# Recognising the arginines and aromatic rings of a MerR-type domain

A surface that mixes arginines with aromatic rings poses a double problem: a partner must cover the rings while compensating charged groups for the water they lose. The target, an HTH merR-type domain-containing protein from unclassified Candidatus Omnitrophota, presented such a surface across its helices and a pair of strands joined by a turn.

Target sequence: MVPPLEGLTPNPQKLAKTYSVSLACKVVGVSSRQLYYWESLGIVNPVYVEFGSYSYRRYSQEDIHLLRRIKNFMDEGYTLRAAAQKVTGRDFNGRNGGPQVANGG

Starting minibinder, 83 residues: SEGEARAIVEEVMAEVQAEMRKLDGEPPNEEIDRGIGNDLMTEALVPRLLAEGISPERIEELLGEALPEFFREEAERQARAAQ

This is the structural model for those sequences.
């Protein structure tokens, strides 16, 4: 009998289809700092894997799809707020605009 | 085994340090970078150490030792880059 991880992750199937922060950044085309900022605004809500007193983020395939769509609109010239609203249908009030990539990104 | 666990920690440390270097073209942010470092280290170590059969309690001990060392080295690296 194998002892279960702390309370088991909520959905093993969902965990099996998840992306690390590093891979999410690669496939979306954003930096880790951008991704963390977008999460702080509530634009994306990753699944957290708990391990004792530690945890780490995992991004679902749905998260990746959402992030890619936002990135694509921003590459077309939309602001983060406008891009996120187009993709999610929600309005996000980014007060300071967050990290900006003036030259290409 | 302990030898394999230590090798994994060192390998992960090097991998995460390389990931942090990719951000050197951007202004640093202490709070965000701390979160990134925590997530990258934990995410890389936990599954690999579990796959090696290391107990959950031992993995927590290894994380508790590795994370402070990682941030000490990262702070030293950033101080050298600022010179």
């Amino acid at each position: 009998m194998v002892p279960p991880l702390e309370g088991l992750t909520p959905n093993p199937q969902k965990l099996a289809k998840t992306y690390s922060v590093s891979l999410a950044c690669k496939v979306v085309g954003v930096s880790s700092r951008q991704l963390y900022y977008w999460e702080s605004l509530g634009i994306v809500n990753p699944v957290y894997v708990e391990f004792g007193s530690y945890s780490y983020r995992r991004y679902s395939q749905e998260d990746i799809h959402l992030l890619r769509r936002i990135k694509n609109f921003m590459d077309e010239g939309y602001t983060l707020r406008a891009a996120a609203q187009k993709v999610t249908g929600r309005d996000f009030n980014g007060r300071n605009g967050g990290p900006q990539v003036a030259n290409g990104g | 085994s302990e030898g394999e666990a230590r090798a994994i920690v060192e390998e992960v440390m090097a991998e995460v340090q390389a990931e942090m270097r990719k951000l050197d073209g951007e202004p640093p942010n202490e709070e965000i970078d701390r979160g990134i470092g925590n997530d990258l280290m934990t995410e890389a170590l936990v599954p690999r150490l579990l796959a090696e059969g290391i107990s959950p309690e031992r993995i927590e001990e290894l994380l508790g030792e590795a994370l402070p060392e990682f941030f000490r080295e990262e702070a030293e690296r950033q101080a050298r880059a600022a010179q």

All structures and binding outcomes described here were predicted computationally, not measured. At each step a script edited the baseline, meaning the best binder so far. Residues belong to the binder unless identified as the target's.

## Step 1

Together, p.Glu26Asp, p.Pro28Asp, p.Thr42Gly and p.Glu60Gln made the modelled interaction much weaker. In the loop after helix 1, the shorter Asp26 lost hydrogen bonds to target Ser31 and Arg33. In helix 2, Gly42 exchanged packing against target Tyr56 for a backbone hydrogen bond to target Tyr54, and the unedited Glu43 lost its salt bridge to target Arg58. Gln60 still met target Phe51. The starting design remained the baseline.

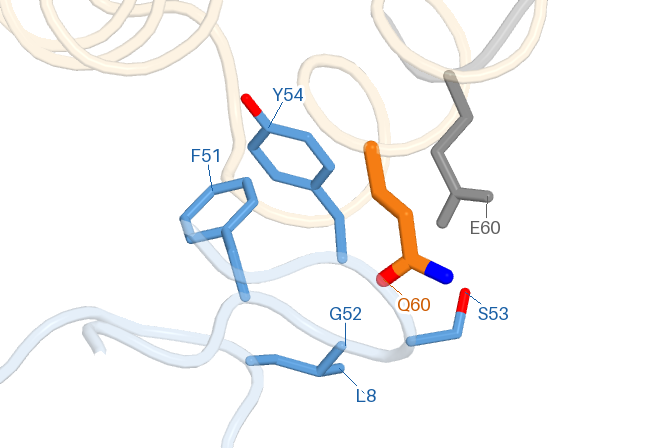
The p.Glu60Gln edit near target Phe51 and Tyr54, with the old side chain gray, the new one orange and target residues blue. Dashes in these pictures mark polar contacts in a single prediction; the description keeps to bonds found in a majority of the models.

## Step 2

The modelled interaction weakened sharply with p.Glu19Tyr, p.Asp33Trp, p.Glu43Leu and p.Pro56Trp. Asp33 and Glu43, both in helix 2, had formed salt bridges with target Arg33 and Arg58, respectively. The variant could not be placed reliably, but removing both carboxylates was a plausible cause.

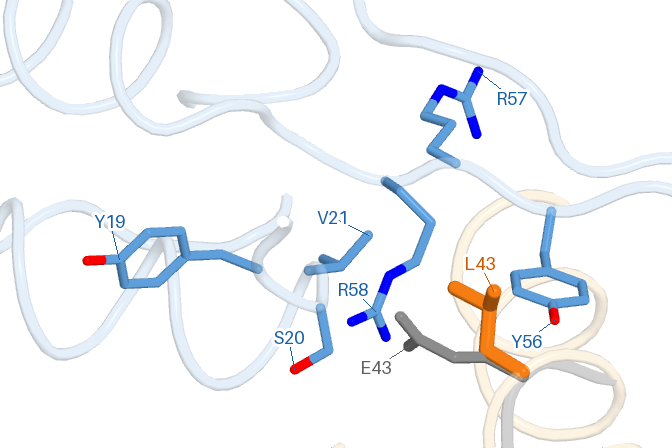
The p.Glu43Leu edit, overlaid on the earlier pose, beside target Tyr56 and Arg58.

## Step 3

With p.Pro28Ala, p.Gly35Ala, p.Glu60His and p.Leu63Ile, the modelled interaction became stronger. In helix 3, Glu60 had rested against target Phe51; His60 instead met target Gly52 and Tyr54 and hydrogen-bonded to both backbone and side chain of target Ser53. A flat ring with polar nitrogens plausibly suited this turn.

Ala35 packed against target Tyr36, where glycine had made a backbone hydrogen bond, and Ile63 preserved contact with target Tyr54. No edit could be credited alone, and all four entered the baseline.

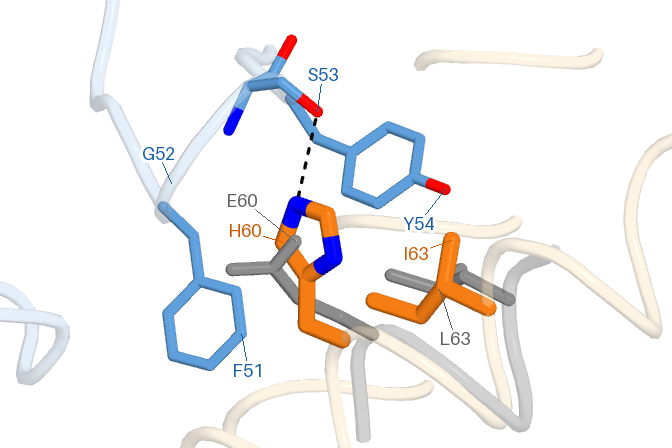
The p.Glu60His and p.Leu63Ile edits with target Phe51, Gly52, Ser53 and Tyr54.

## Step 4

Combining p.Leu23Glu, p.Glu43Met, p.Val46Tyr and p.Ile63Met greatly weakened the modelled interaction, leaving no dependable pose. Methionine could not replace the salt bridge from Glu43 to target Arg58, and tyrosine may have crowded target Phe51, which the smaller Val46 had contacted from helix 2.

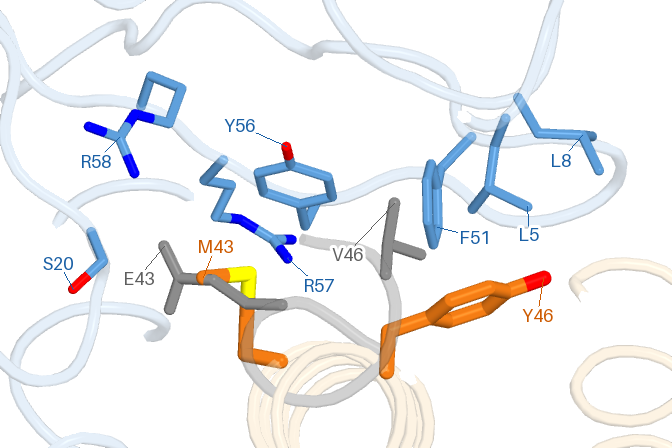
The p.Glu43Met and p.Val46Tyr edits near target Phe51, Tyr56 and Arg58.

## Step 5

A far weaker modelled interaction followed p.Ile32Val, p.Asp33Glu, p.Ile36Val and p.Glu43Tyr, all in helix 2. Both isoleucines had lain against target Arg33 and Tyr36. The new arrangement was uncertain, but trimming them may have loosened that patch, while Tyr43 offered target Arg58 no countercharge.

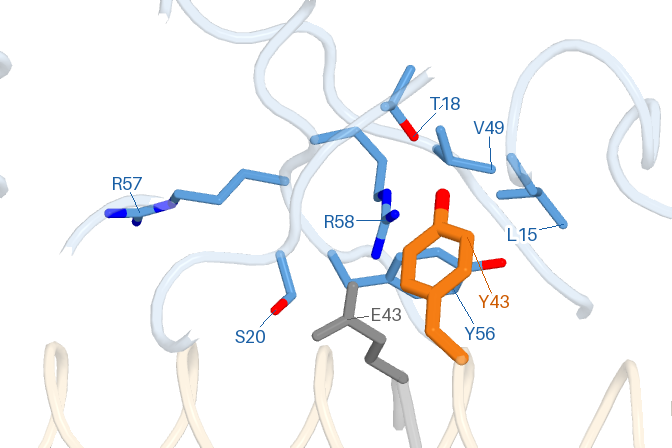
The p.Glu43Tyr edit with target Ser20, Tyr56 and Arg58.

## Step 6

After p.Pro27Glu, p.Ile32Thr, p.Val46Glu and p.Glu57Asp, the modelled interaction was much weaker. Loop residue 27 lost its backbone hydrogen bond to target Arg33, and the smaller Thr32 no longer reached target Tyr37. Glu46 still touched target Phe51, although a carboxylate probably suited that ring poorly. The salt bridge from Glu43 also disappeared.

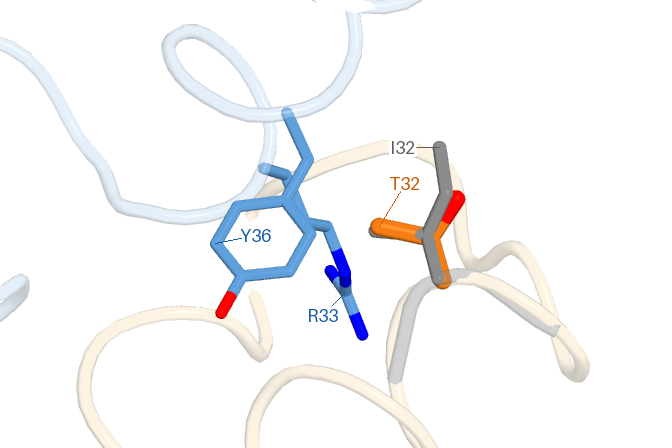
The p.Ile32Thr edit beside target Arg33 and Tyr36, with the old binder overlaid on the new pose.

## Step 7

The edits p.Ala28Ser, p.Glu69Gln, p.Glu76Ala and p.Ala81Leu weakened the modelled interaction severely, and no trustworthy complex emerged. Ala28 had only grazed target Arg33, and the other positions, in helix 3, had made no persistent target contact. The contacts did not explain this result.

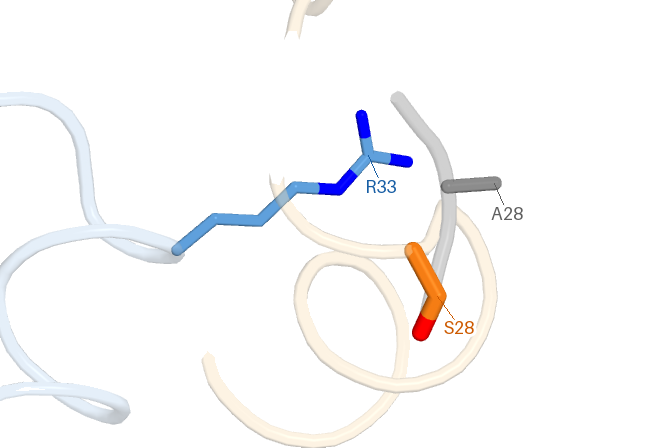
The p.Ala28Ser edit, superposed on the earlier pose, near target Arg33.

## Step 8

The modelled interaction became far weaker under p.Glu19Gly, p.Leu23Val, p.Ile32Ser and p.Glu43Gln. In helix 1, Leu23 had given target Arg33 both packing and a backbone hydrogen bond; valine scarcely reached it. Binder Ser32 retained only target Tyr36 as a partner. Neutral Gln43 hydrogen-bonded to the backbone of target Arg57 but lacked the salt bridge, suggesting that shape might not substitute for charge.

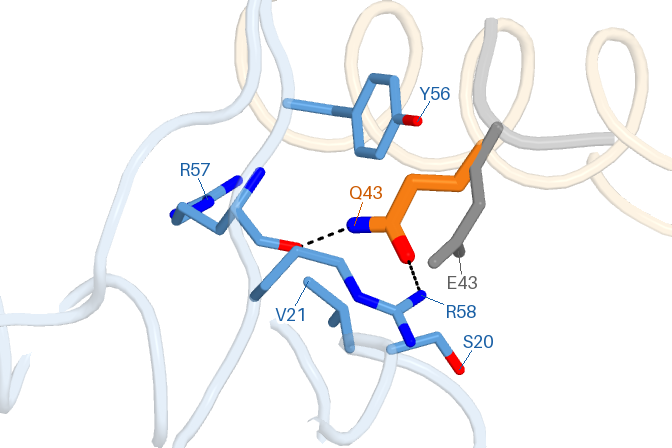
The p.Glu43Gln edit among target Tyr56, Arg57 and Arg58.

## Step 9

Introducing p.Glu43Asp, p.Ile63His, p.Gly64Leu and p.Gln78Lys left the modelled interaction much weaker and its geometry unresolved. Aspartate kept the charge but perhaps lacked the reach to target Arg58. Ile63 and the Gly64 backbone had both engaged target Tyr54, where added polarity or bulk could also have interfered.

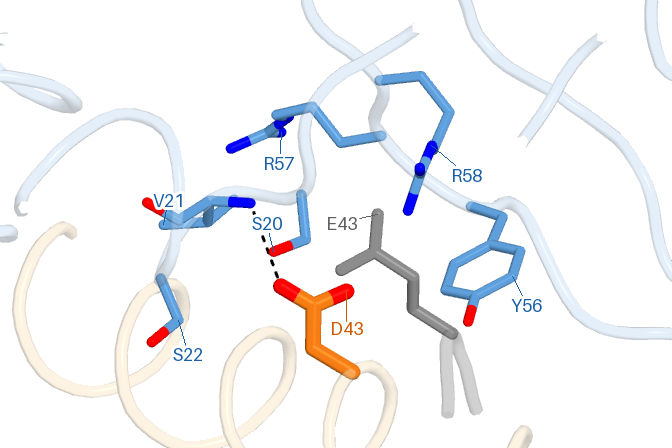
The p.Glu43Asp edit near target Ser20, Tyr56 and Arg58.

## Step 10

With p.Ala28Glu, p.Ile32Glu, p.Glu57Ala and p.His60Gln, the modelled interaction weakened greatly. Gln60 kept the hydrogen bond to the backbone of target Ser53 but not to its side chain. Glu32 lost isoleucine's packing against target Arg33 and Tyr37, and Glu43 lost its salt bridge. New contacts from Leu40 to target Val21 and Ser22 apparently did not compensate.

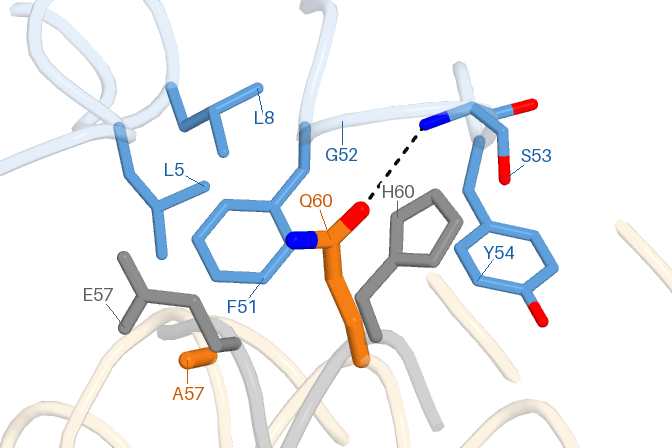
The p.His60Gln and p.Glu57Ala edits with target Phe51, Ser53 and Tyr54.

## Step 11

The set p.Glu26Asp, p.Ala35Met, p.Asn38Phe and p.Leu40Phe gave a much weaker modelled interaction, without a reliable placement. Ala35 had sat against target Tyr36, while Asn38 and Leu40 had only brushed the target. Enlarging all three may have obstructed helix 2, and shortening Glu26 may again have cost hydrogen bonds.

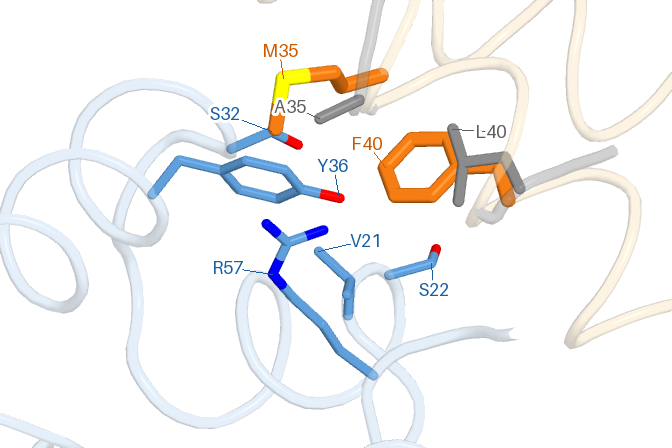
The p.Leu40Phe and p.Ala35Met edits near target Val21, Ser22 and Tyr36.

## Step 12

The modelled interaction grew stronger with p.Pro47Glu, p.Glu57Lys, p.Ile59Val and p.Pro68Ala. Glu47 made glancing contact with target Arg58, Val59 stayed against target Phe51, and His60 gained contact with that ring. Positions 57 and 68 remained without stable target partners. Replacing prolines in helices 2 and 3 may have helped by restoring backbone hydrogen-bond donors, though no edit was tested alone. All four were carried forward.

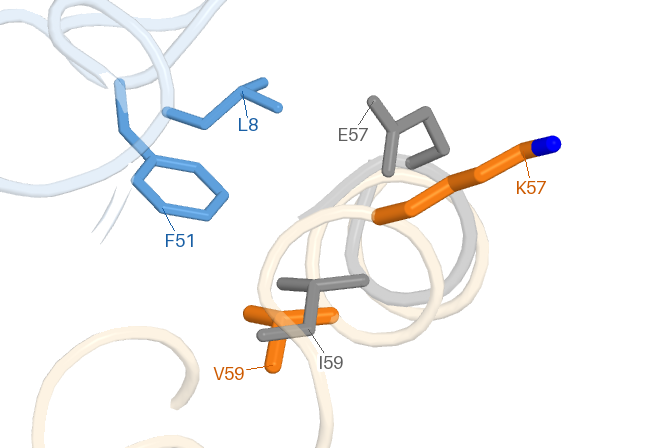
The p.Ile59Val and p.Glu57Lys edits with target Leu8 and Phe51.

## Step 13

Against this baseline, p.Ala28Gly, p.Ala35Glu, p.Leu40Ile and p.Glu43Lys made the modelled interaction far weaker. Lys43 still lay against target Tyr56 but put a positive charge beside target Arg58, probably turning attraction into repulsion. Asp39 also lost its hydrogen bond to target Tyr36.

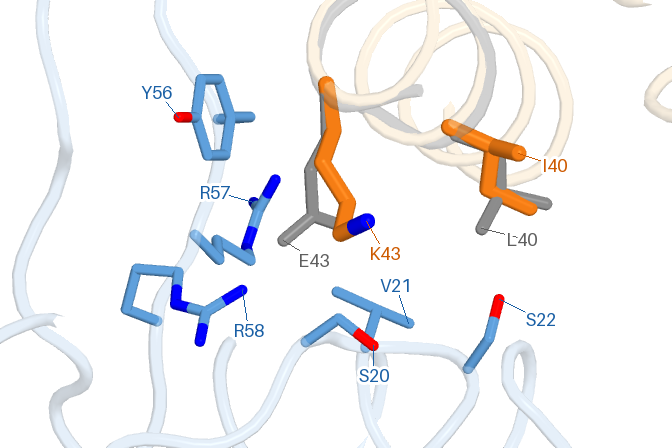
The p.Glu43Lys and p.Leu40Ile edits near target Ser22, Tyr56 and Arg58.

## Step 14

A large weakening of the modelled interaction accompanied p.Glu26Met, p.Leu40Met, p.Glu43Tyr and p.Leu50Ala. Met26 traded hydrogen bonds for packing against target Arg33 and Gln34, while Tyr43 touched target Arg58 without pairing with its charge. Nonpolar contact seemed a poor replacement for these polar interactions.

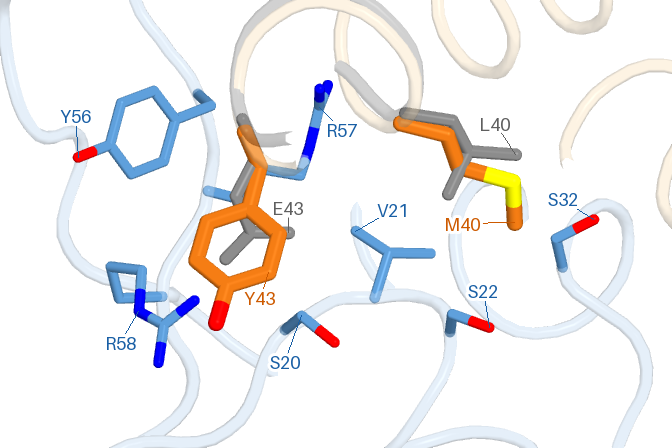
The p.Glu43Tyr and p.Leu40Met edits beside target Ser22, Tyr56 and Arg58.

## Step 15

Together, p.Glu26Ser, p.Asp33Gln, p.Ile36Thr and p.Thr42Trp sharply weakened the modelled interaction. The first three replaced residues that had engaged target Arg33, and tryptophan may have been too large for the place of Thr42 beside target Tyr56. Without a credible pose, both explanations remained tentative.

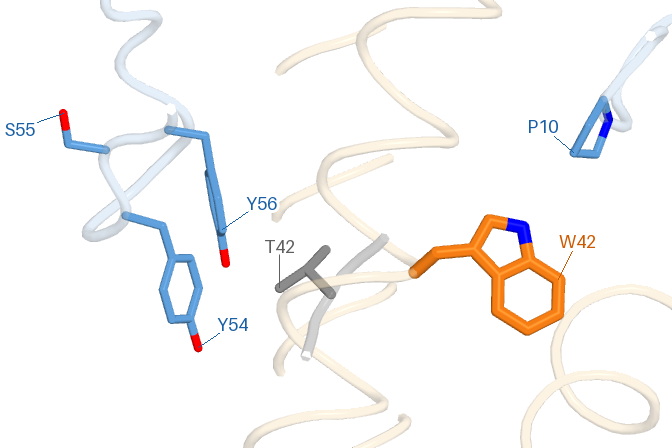
The p.Thr42Trp edit with target Tyr54, Ser55 and Tyr56.

## Step 16

The modelled interaction was far weaker after p.Ala28Gln, p.Ile36Ser, p.Asn38Ser and p.Thr42Tyr, and the binder's position was uncertain. Ile36 had covered target Ser32, Arg33 and Tyr36, and Asn38 had hydrogen-bonded to the backbone of target Ser55. Serines were perhaps too short for these roles, and Tyr42 too bulky.

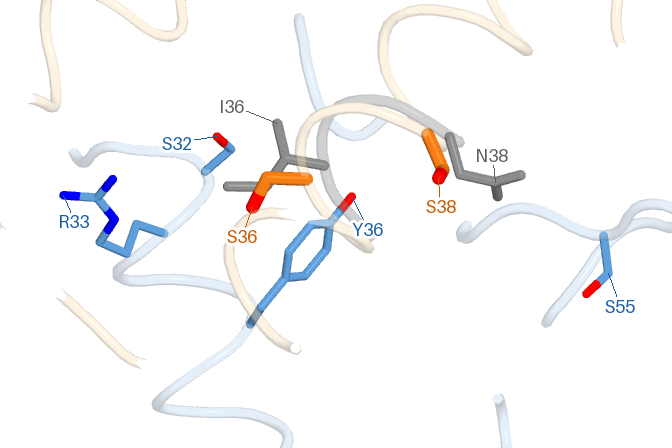
The p.Ile36Ser and p.Asn38Ser edits near target Arg33, Tyr36 and Ser55.

## Step 17

Applying p.Ala28Lys, p.Lys57Ala, p.His60Glu and p.Phe71Asn weakened the modelled interaction greatly. Glu60 retained the hydrogen bonds to target Ser53 but left target Phe51, and Asn38 and Gly64 lost their hydrogen bonds to the target strand. Phe71 had no lasting target contact, so any effect there may have involved the binder's own fold.

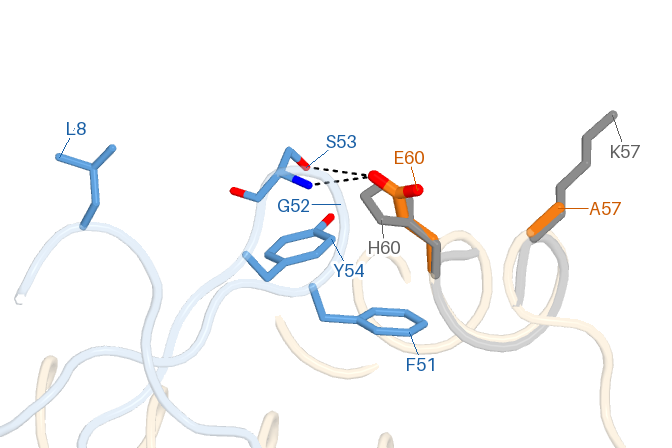
The p.His60Glu and p.Lys57Ala edits with target Phe51, Ser53 and Tyr54.

## Step 18

With p.Asp33Tyr, p.Asn38Ser, p.Pro56Tyr and p.Leu67Phe came a much weaker modelled interaction and no well-defined complex. Tyr33 removed a countercharge for target Arg33. In helix 3, larger rings may have disturbed the fit of Pro56 against target Phe51 and of Leu67 against target Tyr54.

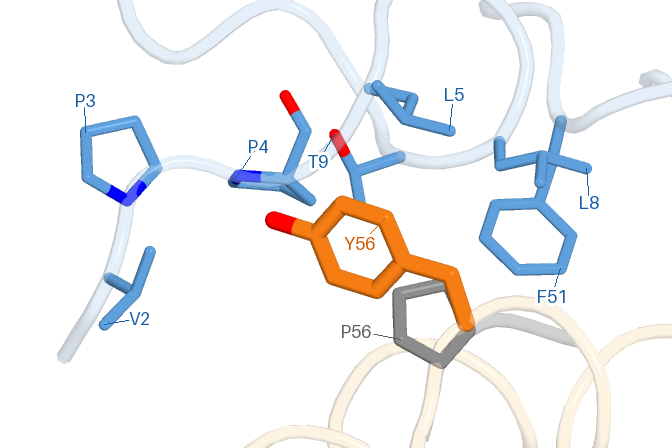
The p.Pro56Tyr edit, overlaid on the earlier pose, near target Pro4, Leu8 and Phe51.

## Step 19

The edits p.Ala28Tyr, p.Val46Pro, p.Lys57Ala and p.His60Lys made the modelled interaction far weaker. New contacts could not be assigned reliably. Proline may have distorted helix 2 where Val46 had met target Phe51, and flexible lysine may have fitted the target's turn less well than histidine.

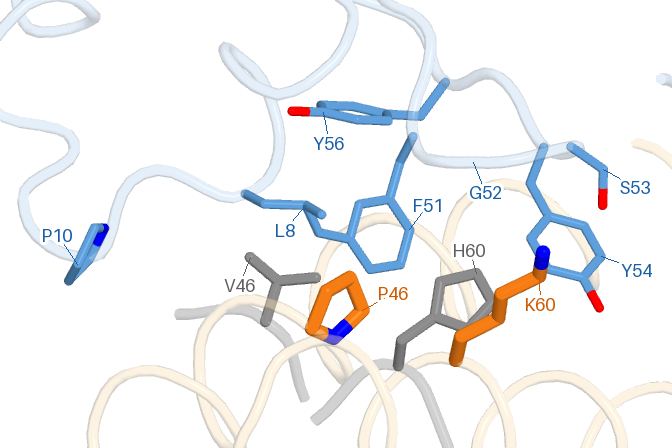
The p.His60Lys and p.Val46Pro edits beside target Phe51, Ser53 and Tyr54.

## What the predictions favored

The best design came from step 12 and included the edits of step 3. Its modelled interaction was far stronger than the starting design's, and its interface was predicted with confidence.

Final sequence: SEGEARAIVEEVMAEVQAEMRKLDGEPANEEIDRAIGNDLMTEALVERLLAEGISPKRVHELIGEALAEFFREEAERQARAAQ

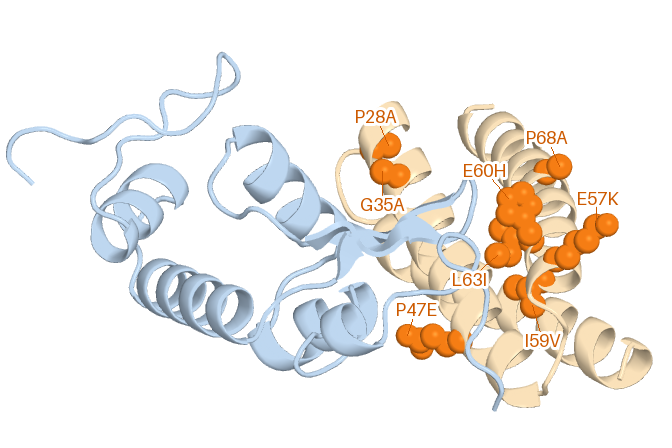
The whole final complex, with the target pale blue, the binder pale orange and side chains that differ from the start as orange spheres.

Because edits came in groups, preferences at single positions remained inferences. The predictions favored an acidic helix 2, with Asp33, Asp39 and Glu43 paired to target Arg33, Arg57 and Arg58, respectively. Leu23 and Glu26 further held target Arg33, while nonpolar Ile32, Ala35 and Ile36 covered target Tyr36.

Along the target's strands, they favored modestly sized side chains: Thr42 against target Tyr56; Val46, Pro56, Val59 and Ile63 around target Phe51; and Ile63, Gly64 and Leu67 at target Tyr54. His60 combined packing with hydrogen bonding at the turn.

The predictions disfavored combinations that removed the acids facing the arginines, shortened Glu26 or Glu43, shrank Ile32 or Ile36, or put large rings at positions 42, 46 or 56.